# An antibody Fv against the helical face of a carboxymuconolactone decarboxylase family protein

A tyrosine projects from one helix of this site, with small residues beside it and a pair of arginines farther along. It belongs to a carboxymuconolactone decarboxylase family protein from Nonomuraea africana, the target of this antibody Fv.

Target sequence, possibly one domain of the protein: MFGGRPPVEQIALLVAQENGCTYCVSAHTLRGSRMGLTAEELLRTRAAQDDDVHVGAVLALTQAIVRTAGRVDSAALATARAAGVTDEEVAEIVAHIALNTLSNYFSHVAEPDLDFPEVSA

Starting Fv: VH: QVQLVQSGGGVVQPRRSLRLSCAASGFTFSKYEMHWVRQAPGKGLEWVAVIDDDGEYQYYADSVKGRFTVSRDNSKNTLYLQMNSLRAEDTSVYYCAREYKDELGLLLTIGVFDTWGQGTLVTVSS VL: QPVLTQPPSASGSPGQRVTISCSGSSSDTGDLRVNWYQQLPGTAPKLLIYSNKFRHSGVPDRFSGSKSGTSASLAISGLQSEDEAVYYCAAMDLNLKEAVVFGGGTKLTVL

In silico complex, binder last:
Amino acid sequence: MFGGRPPVEQIALLVAQENGCTYCVSAHTLRGSRMGLTAEELLRTRAAQDDDVHVGAVLALTQAIVRTAGRVDSAALATARAAGVTDEEVAEIVAHIALNTLSNYFSHVAEPDLDFPEVSA
Amino acid sequence: QVQLVQSGGGVVQPRRSLRLSCAASGFTFSKYEMHWVRQAPGKGLEWVAVIDDDGEYQYYADSVKGRFTVSRDNSKNTLYLQMNSLRAEDTSVYYCAREYKDELGLLLTIGVFDTWGQGTLVTVSS
Amino acid sequence: QPVLTQPPSASGSPGQRVTISCSGSSSDTGDLRVNWYQQLPGTAPKLLIYSNKFRHSGVPDRFSGSKSGTSASLAISGLQSEDEAVYYCAAMDLNLKEAVVFGGGTKLTVL
């Protein structure tokens, strides 16, 4: 399990970037900034990078999973494992991708085109 | 019922200090981010500060950075605002506000304040 | 510094429909997600609408929100005397200097 809030927020920001949810990118950038991430660190996160070797590997694997719909090649998994990404962390990364993709897709569907049913009080 | 009850206001001289309190009831306080918003007499609303649900992170408007500190005590369901080095321009009604959170945690509801305290007047005058 | 611009005043007669606009000064206003608050005289603000169009629980359906291009609107149909209040829009600060930015408020008079 991830030990701190910044890595979880960094995954959320990267998933929003990969899914093209501009509002979600802005929201997660704001939250990351509140957690003490600098503008430079947040920009690196959107590029699946971090100067911490472990966090960088988490983000690189996150990006690979999103871009391949989970069909990550063995080289990407080996690279993550060499940087200390555990099987538990891989499962947690997949869970965060799913949660954030749901949030990103709901944001897209709800924003431009939804006709919500009329609700009588 | 969800309720925020404020206390601690008053009239103070410039460069003095005050602490505002905001007591929460009717909800799980420790699950919610909390904000302070102020309103100068006859003026509009101005965001002041936010503190996250476990109190680890705080963020401030530029106008109050270095002078104001937001804090919370989750065991007492209470939000605080410590106001130091007060200036005349800090004269306002101060509101505490709860940031909305949907049941599933799927919505990004930044700045959605679904519950407000009654407001506390702080007057800074010589 | 992001600014949310509202008209300083609006008016209508009972039963009419009134709209109040809120626009951002940011160049990428496609991300505009606006919350609307009602402040009755002498009281705290009350949430009406969040994320442009979702009514908060207990808000009558004669209050509605929408977004068109670079601006958001609050519409009040079937205007009643008790709707006389100041209405504020608010949004996430896209410049990341503050968490939330408020519009200047629109004073609605019911004639």
């Amino acid at each position: 399990m991830f030990g701190g809030r910044p890595p979880v927020e960094q995954i959320a920001l990267l998933v929003a970037q990969e899914n093209g949810c501009t509002y979600c990118v802005s929201a997660h950038t704001l939250r990351g900034s509140r957690m003490g991430l600098t503008a430079e660190e947040l920009l690196r996160t959107r590029a699946a990078q971090d100067d911490d070797v472990h966090v960088g590997a988490v983000l690189a694997l996150t990006q690979a999973i999103v871009r391949t719909a989970g069909r990550v090649d063995s080289a990407a998994l080996a690279t993550a494992r060499a940087a200390g990404v555990t099987d538990e962390e891989v499962a947690e990364i997949v869970a965060h991708i799913a949660l954030n993709t749901l949030s990103n897709y709901f944001s897209h569907v709800a924003e431009p085109d939804l006709d919500f049913p009329e609700v009588s009080a | 019922q969800v309720q925020l009850v404020q206390s601690g206001g008053g009239v103070v001289q410039p460069r003095r200090s005050l602490r505002l309190s905001c007591a929460a009831s009717g909800f799980t306080f420790s699950k919610y981010e909390m904000h302070w918003v102020r309103q100068a007499p006859g003026k509009g609303l101005e965001w002041v500060a936010v503190i996250d649900d476990d109190g680890e992170y705080q963020y401030y408007a530029d106008s109050v950075k270095g002078r104001f500190t937001v804090s919370r005590d989750n065991s007492k369901n209470t939000l605080y605002l410590q106001m130091n080095s007060l200036r005349a321009e800090d004269t306002s009604v101060y509101y505490c506000a709860r940031e909305y959170k949907d049941e599933l945690g799927l919505l990004l509801t930044i700045g959605v304040f679904d519950t407000w305290g009654q407001g506390t007047l702080v007057t800074v005058s010589s | 510094q992001p600014v949310l611009t509202q008209p300083p005043s609006a008016s209508g007669s009972p039963g009419q429909r009134v709209t109040i606009s809120c626009s951002g000064s940011s160049s990428d206003t496609g991300d505009l997600r606006v919350n609307w608050y009602q402040q009755l005289p002498g009281t705290a603000p009350k949430l009406l609408i969040y994320s442009n169009k979702f009514r908060h629980s207990g808000v009558p359906d004669r209050f509605s929100g929408s977004k068109s291009g670079t601006s958001a609107s609050l519409a009040i149909s079937g205007l009643q005397s008790e709707d006389e209040a100041v209405y504020y829009c608010a949004a996430m600060d896209l410049n990341l200097k503050e968490a939330v930015v408020f519009g200047g408020g629109t004073k609605l008079t019911v004639l």

All structures were predicted, and the effect of each edit was inferred from a model's assessment of the interface, not measured. Antibody residues carry H: or L: for the heavy or light chain, and target residues have no prefix. Numbering is sequential along each chain. Each design was compared with the baseline, the best design up to that point.

## The Y23 helix and the arginines

The first edit was L:M92R, in CDR-L3, where the methionine lay against Y23, S26, A27 and L30. It was predicted to weaken binding greatly. The complex could no longer be modelled reliably, so the arginine's contacts were unknown. This patch is uncharged and largely nonpolar, and would probably offer little compensation for burying a charge.

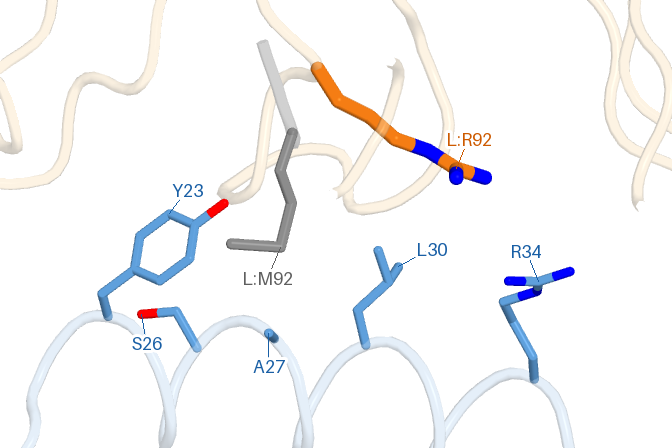
The L:M92R edit near Y23, S26, A27, L30 and R34, with the old side chain in gray, the new one in orange and target residues in blue. In every panel, a dashed line is a polar contact in that particular model; the text goes by what most predictions agree on, which may be fewer bonds.

H:E33G removed a CDR-H1 glutamate that formed salt bridges with R31 and R34. The design scored below the baseline, again without a dependable placement on the target. Glycine cannot pair with either arginine, and losing that charge complementarity was the likely cost.

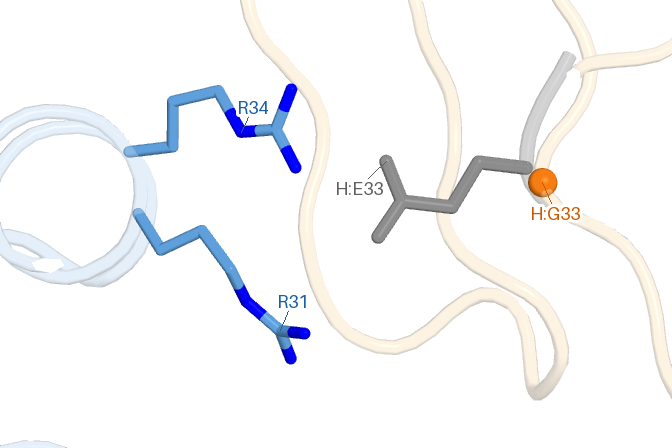
H:E33G with target residues R31 and R34.

In H:D52L + L:G30D, the CDR-H2 aspartate had been paired with R5, while the CDR-L1 glycine had no consistent partner. The predicted effect was neutral. The leucine settled against M35, and the new aspartate sat near the like charge of E111. Elsewhere H:E99 gained a salt bridge to R34, and L:K67 lost its own to E111. Gains and losses may have cancelled, but the edits could not be separated. The starting Fv remained the baseline.

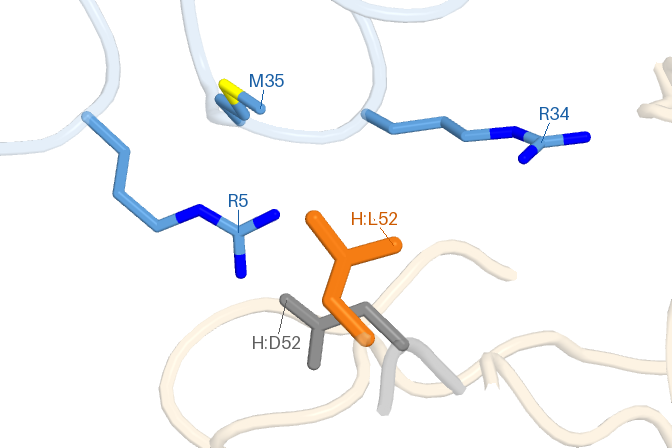
H:D52L with target residues R5, R34 and M35.

L:A99S changed a CDR-L3 alanine that only grazed L30. This design outperformed the baseline in silico and replaced it. The serine made glancing contact with L30 and R34. A small hydroxyl may suit the border between a leucine and an arginine, though such faint contacts hardly explained the gain.

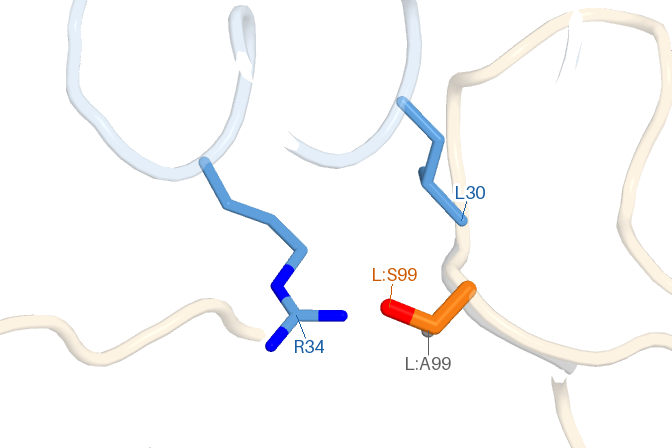
L:A99S with target residues L30 and R34.

## Between Y23 and S107

L:R33Y replaced a CDR-L1 arginine that rested on Y23 and hydrogen-bonded to S107. The predicted effect was negative. The tyrosine kept the Y23 contact but not the hydrogen bond, and across the interface H:D54 lost a salt bridge to R5. Arginine probably fitted better because its long stem can lie along a ring while its tip reaches a polar partner.

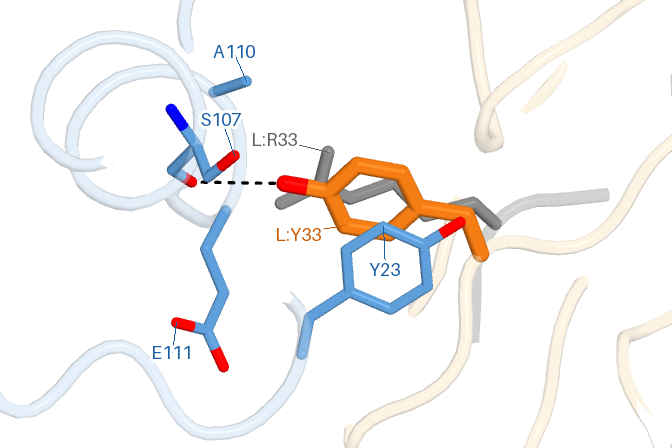
L:R33Y with target residues Y23, S107, A110 and E111.

H:L108Y altered a CDR-H3 leucine that sat against Y23, C24 and A27, with a backbone hydrogen bond to Y23. The edit was predicted to strengthen binding and joined L:A99S in the baseline. The tyrosine kept the packing, though not the backbone bond. It also reached H28, S103 and S107, and hydrogen-bonded to H28 and N104. Nearby, H:I110 picked up contact with A27, and H:E33 a salt bridge to R31. The longer side chain apparently filled a pocket between helices and met polar groups that leucine could not.

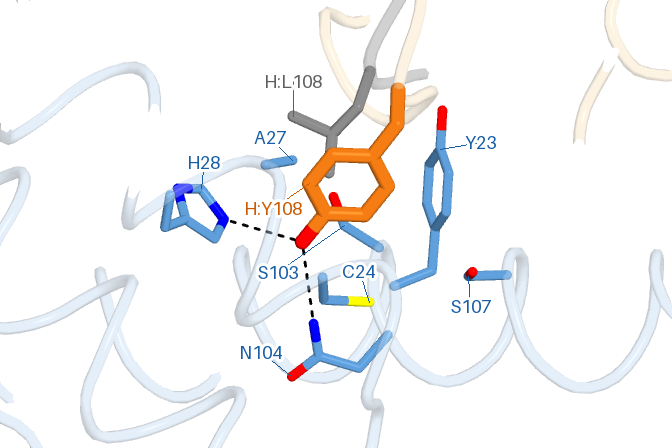
H:L108Y with target residues Y23, C24, A27, H28, S103, N104 and S107.

## CDR-L1 and the R5 edge

L:G30E put an acid in place of the CDR-L1 glycine, which still had no regular target contact. The design scored level with the baseline and was not kept. The glutamate found no partner either, and presumably faced solvent.

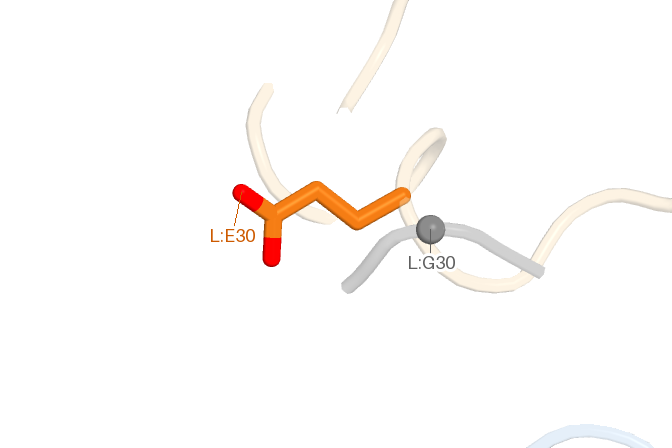
L:G30E, with no target residue near enough to be drawn.

H:D52N exchanged the aspartate paired with R5 for its neutral amide. Predicted binding was essentially unchanged, and the baseline stood. The asparagine only brushed R5, while H:E99 gained a salt bridge to R31 and H:I110 came to rest against that same arginine. Together with the earlier leucine design, this suggested that the H:D52 salt bridge was dispensable, perhaps because other acids lay near R5.

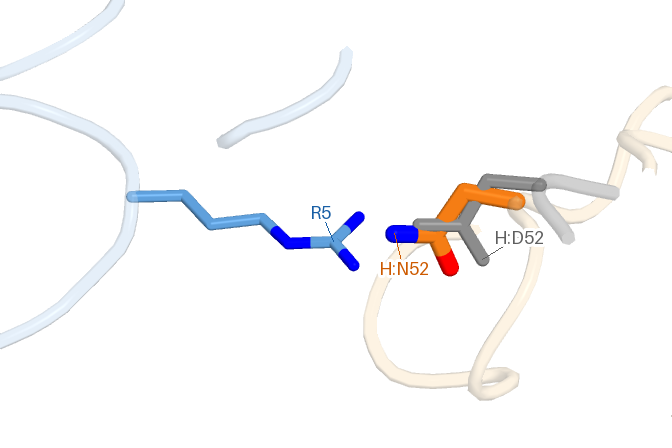
H:D52N with target residue R5.

## The L102 helix, its following loop and the pocket

H:L106N + L:K53L changed both chains. The CDR-H3 leucine had lain against L102 and F106, with its backbone hydrogen-bonded to S103, and the CDR-L2 lysine had skimmed A110, D113 and L114. The design fell far below the baseline in silico and gave no trustworthy model of the complex. Asparagine is a poor match for a hydrophobic patch, and leucine removed a positive charge near D113. Either or both could have been responsible.

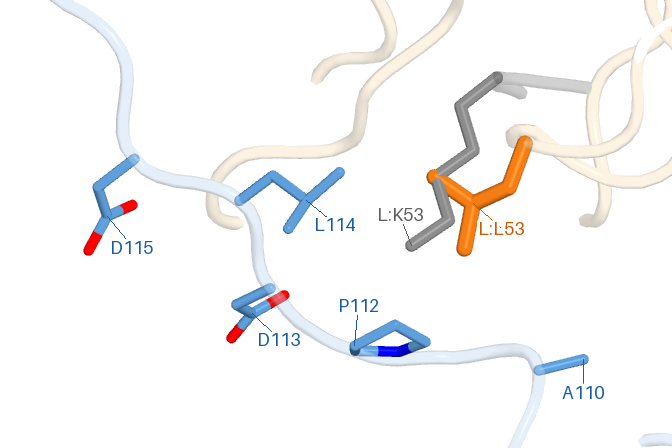
L:K53L with target residues A110, P112, D113, L114 and D115.

H:Y108F removed just the hydroxyl from the tyrosine that sat among Y23, C24, A27, H28, S103 and S107 and hydrogen-bonded to H28 and N104. It underperformed the baseline in silico. Phenylalanine kept most of the packing but lost S103 and both hydrogen bonds. With leucine and phenylalanine each scoring below tyrosine, the hydroxyl appeared to be an important part of the fit.

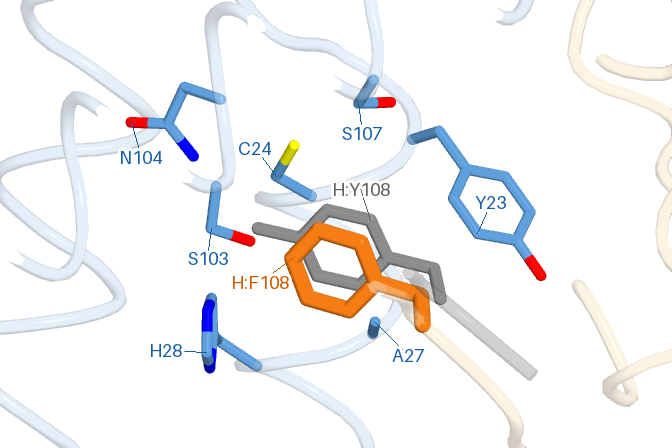
H:Y108F with target residues Y23, C24, A27, H28, S103, N104 and S107.

## Around the rim

H:D54H + L:E98S replaced two acids, a CDR-H2 aspartate paired with R5 and a CDR-L3 glutamate with no persistent contact. The predicted effect was positive, and both edits entered the baseline. The histidine made only light contact with R5, as did the serine with L30. Meanwhile L:D31 lost contact with T22, L:L96 lost contact with T29, and the salt bridge from L:R33 to E111 disappeared. These changes did not account for the gain, and neither edit could be credited alone.

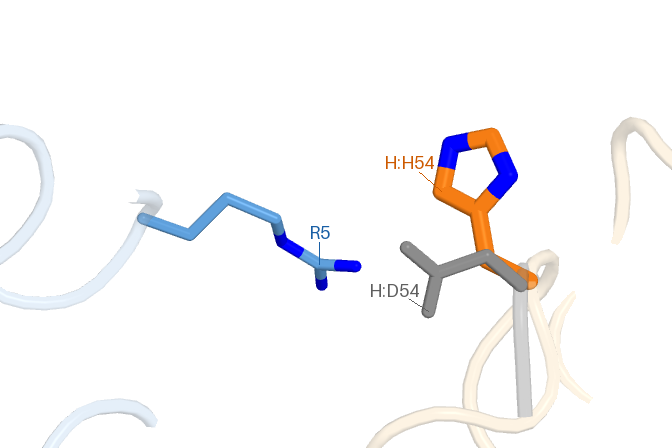
H:D54H with target residue R5.

L:G30E was tried again on this baseline, in which the glycine just reached E111. It scored about the same and was set aside. The glutamate again had no stable partner. Its neighbor L:D31 traded Y23 for T22, and L:R33 recovered its salt bridge to E111, evidently to no net benefit.

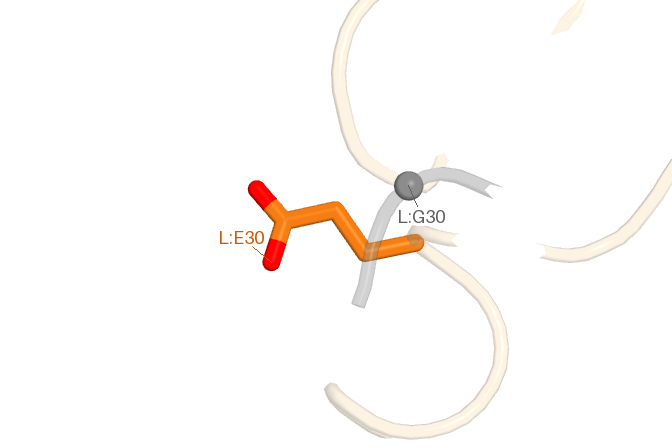
L:G30E on the updated baseline, with no target residue close enough to show.

L:G30I placed a branched hydrophobic side chain on the same glycine at the fringe of E111. The design performed like the baseline in silico and was not adopted. Isoleucine did not engage the target, so this position seemed too peripheral for its chemistry to matter much.

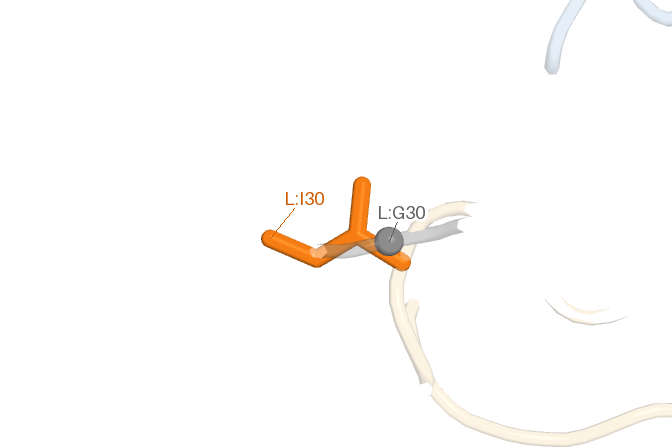
L:G30I, with no target residue within drawing range.

H:V112T changed a CDR-H3 valine that made no lasting contact with the target. No appreciable change in binding was predicted, and the valine stayed. Threonine made no such contact either, and its similar shape probably left the loop undisturbed.

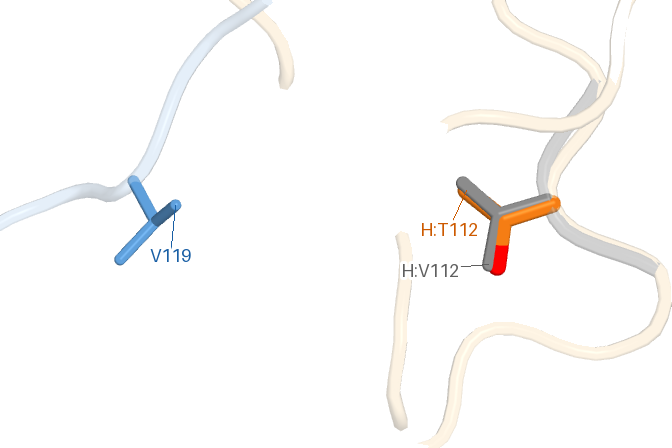
H:V112T with target residue V119.

## The assembled interface

The best design was H:D54H + H:L108Y + L:E98S + L:A99S. It scored far above the starting Fv, and its interface was modelled with confidence.

Final Fv: VH: QVQLVQSGGGVVQPRRSLRLSCAASGFTFSKYEMHWVRQAPGKGLEWVAVIDDHGEYQYYADSVKGRFTVSRDNSKNTLYLQMNSLRAEDTSVYYCAREYKDELGLLYTIGVFDTWGQGTLVTVSS VL: QPVLTQPPSASGSPGQRVTISCSGSSSDTGDLRVNWYQQLPGTAPKLLIYSNKFRHSGVPDRFSGSKSGTSASLAISGLQSEDEAVYYCAAMDLNLKSSVVFGGGTKLTVL

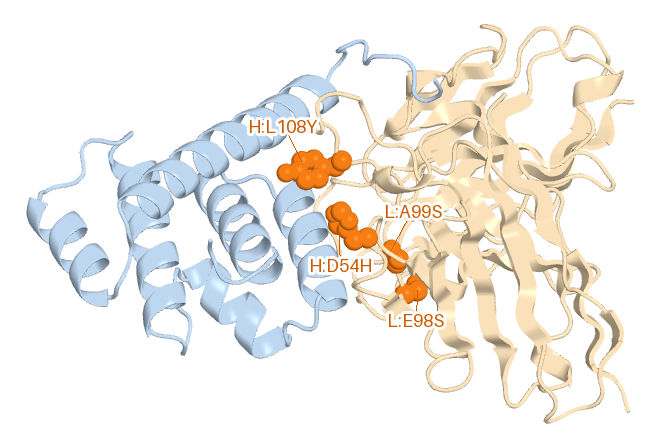
The final complex, with the target in pale blue, the Fv in pale orange and the side chains that differ from the start as orange spheres.

## What this target wants from a binder

The predictions favored a tyrosine at H:108, with its ring against Y23, C24 and A27 and its hydroxyl available to H28 and N104. Around it they favored nonpolar packing, with L:M92 along the Y23 helix and H:L106 over L102 and F106, although the latter was changed only as part of a pair. They also favored an acid at H:33 facing R31 and R34, and an arginine at L:33 spanning Y23 and S107.

At the rim, serine was preferred to alanine at L:99, and H:H54 and L:S98 were favored together, for unclear reasons. R5 did not need every nearby acid, and the substitutions tried at H:52, L:30 and H:112 made little predicted difference.

The changes to avoid, by these predictions, were arginine at L:92, tyrosine at L:33, glycine at H:33, the H:L106N + L:K53L pair, and loss of the hydroxyl at H:108.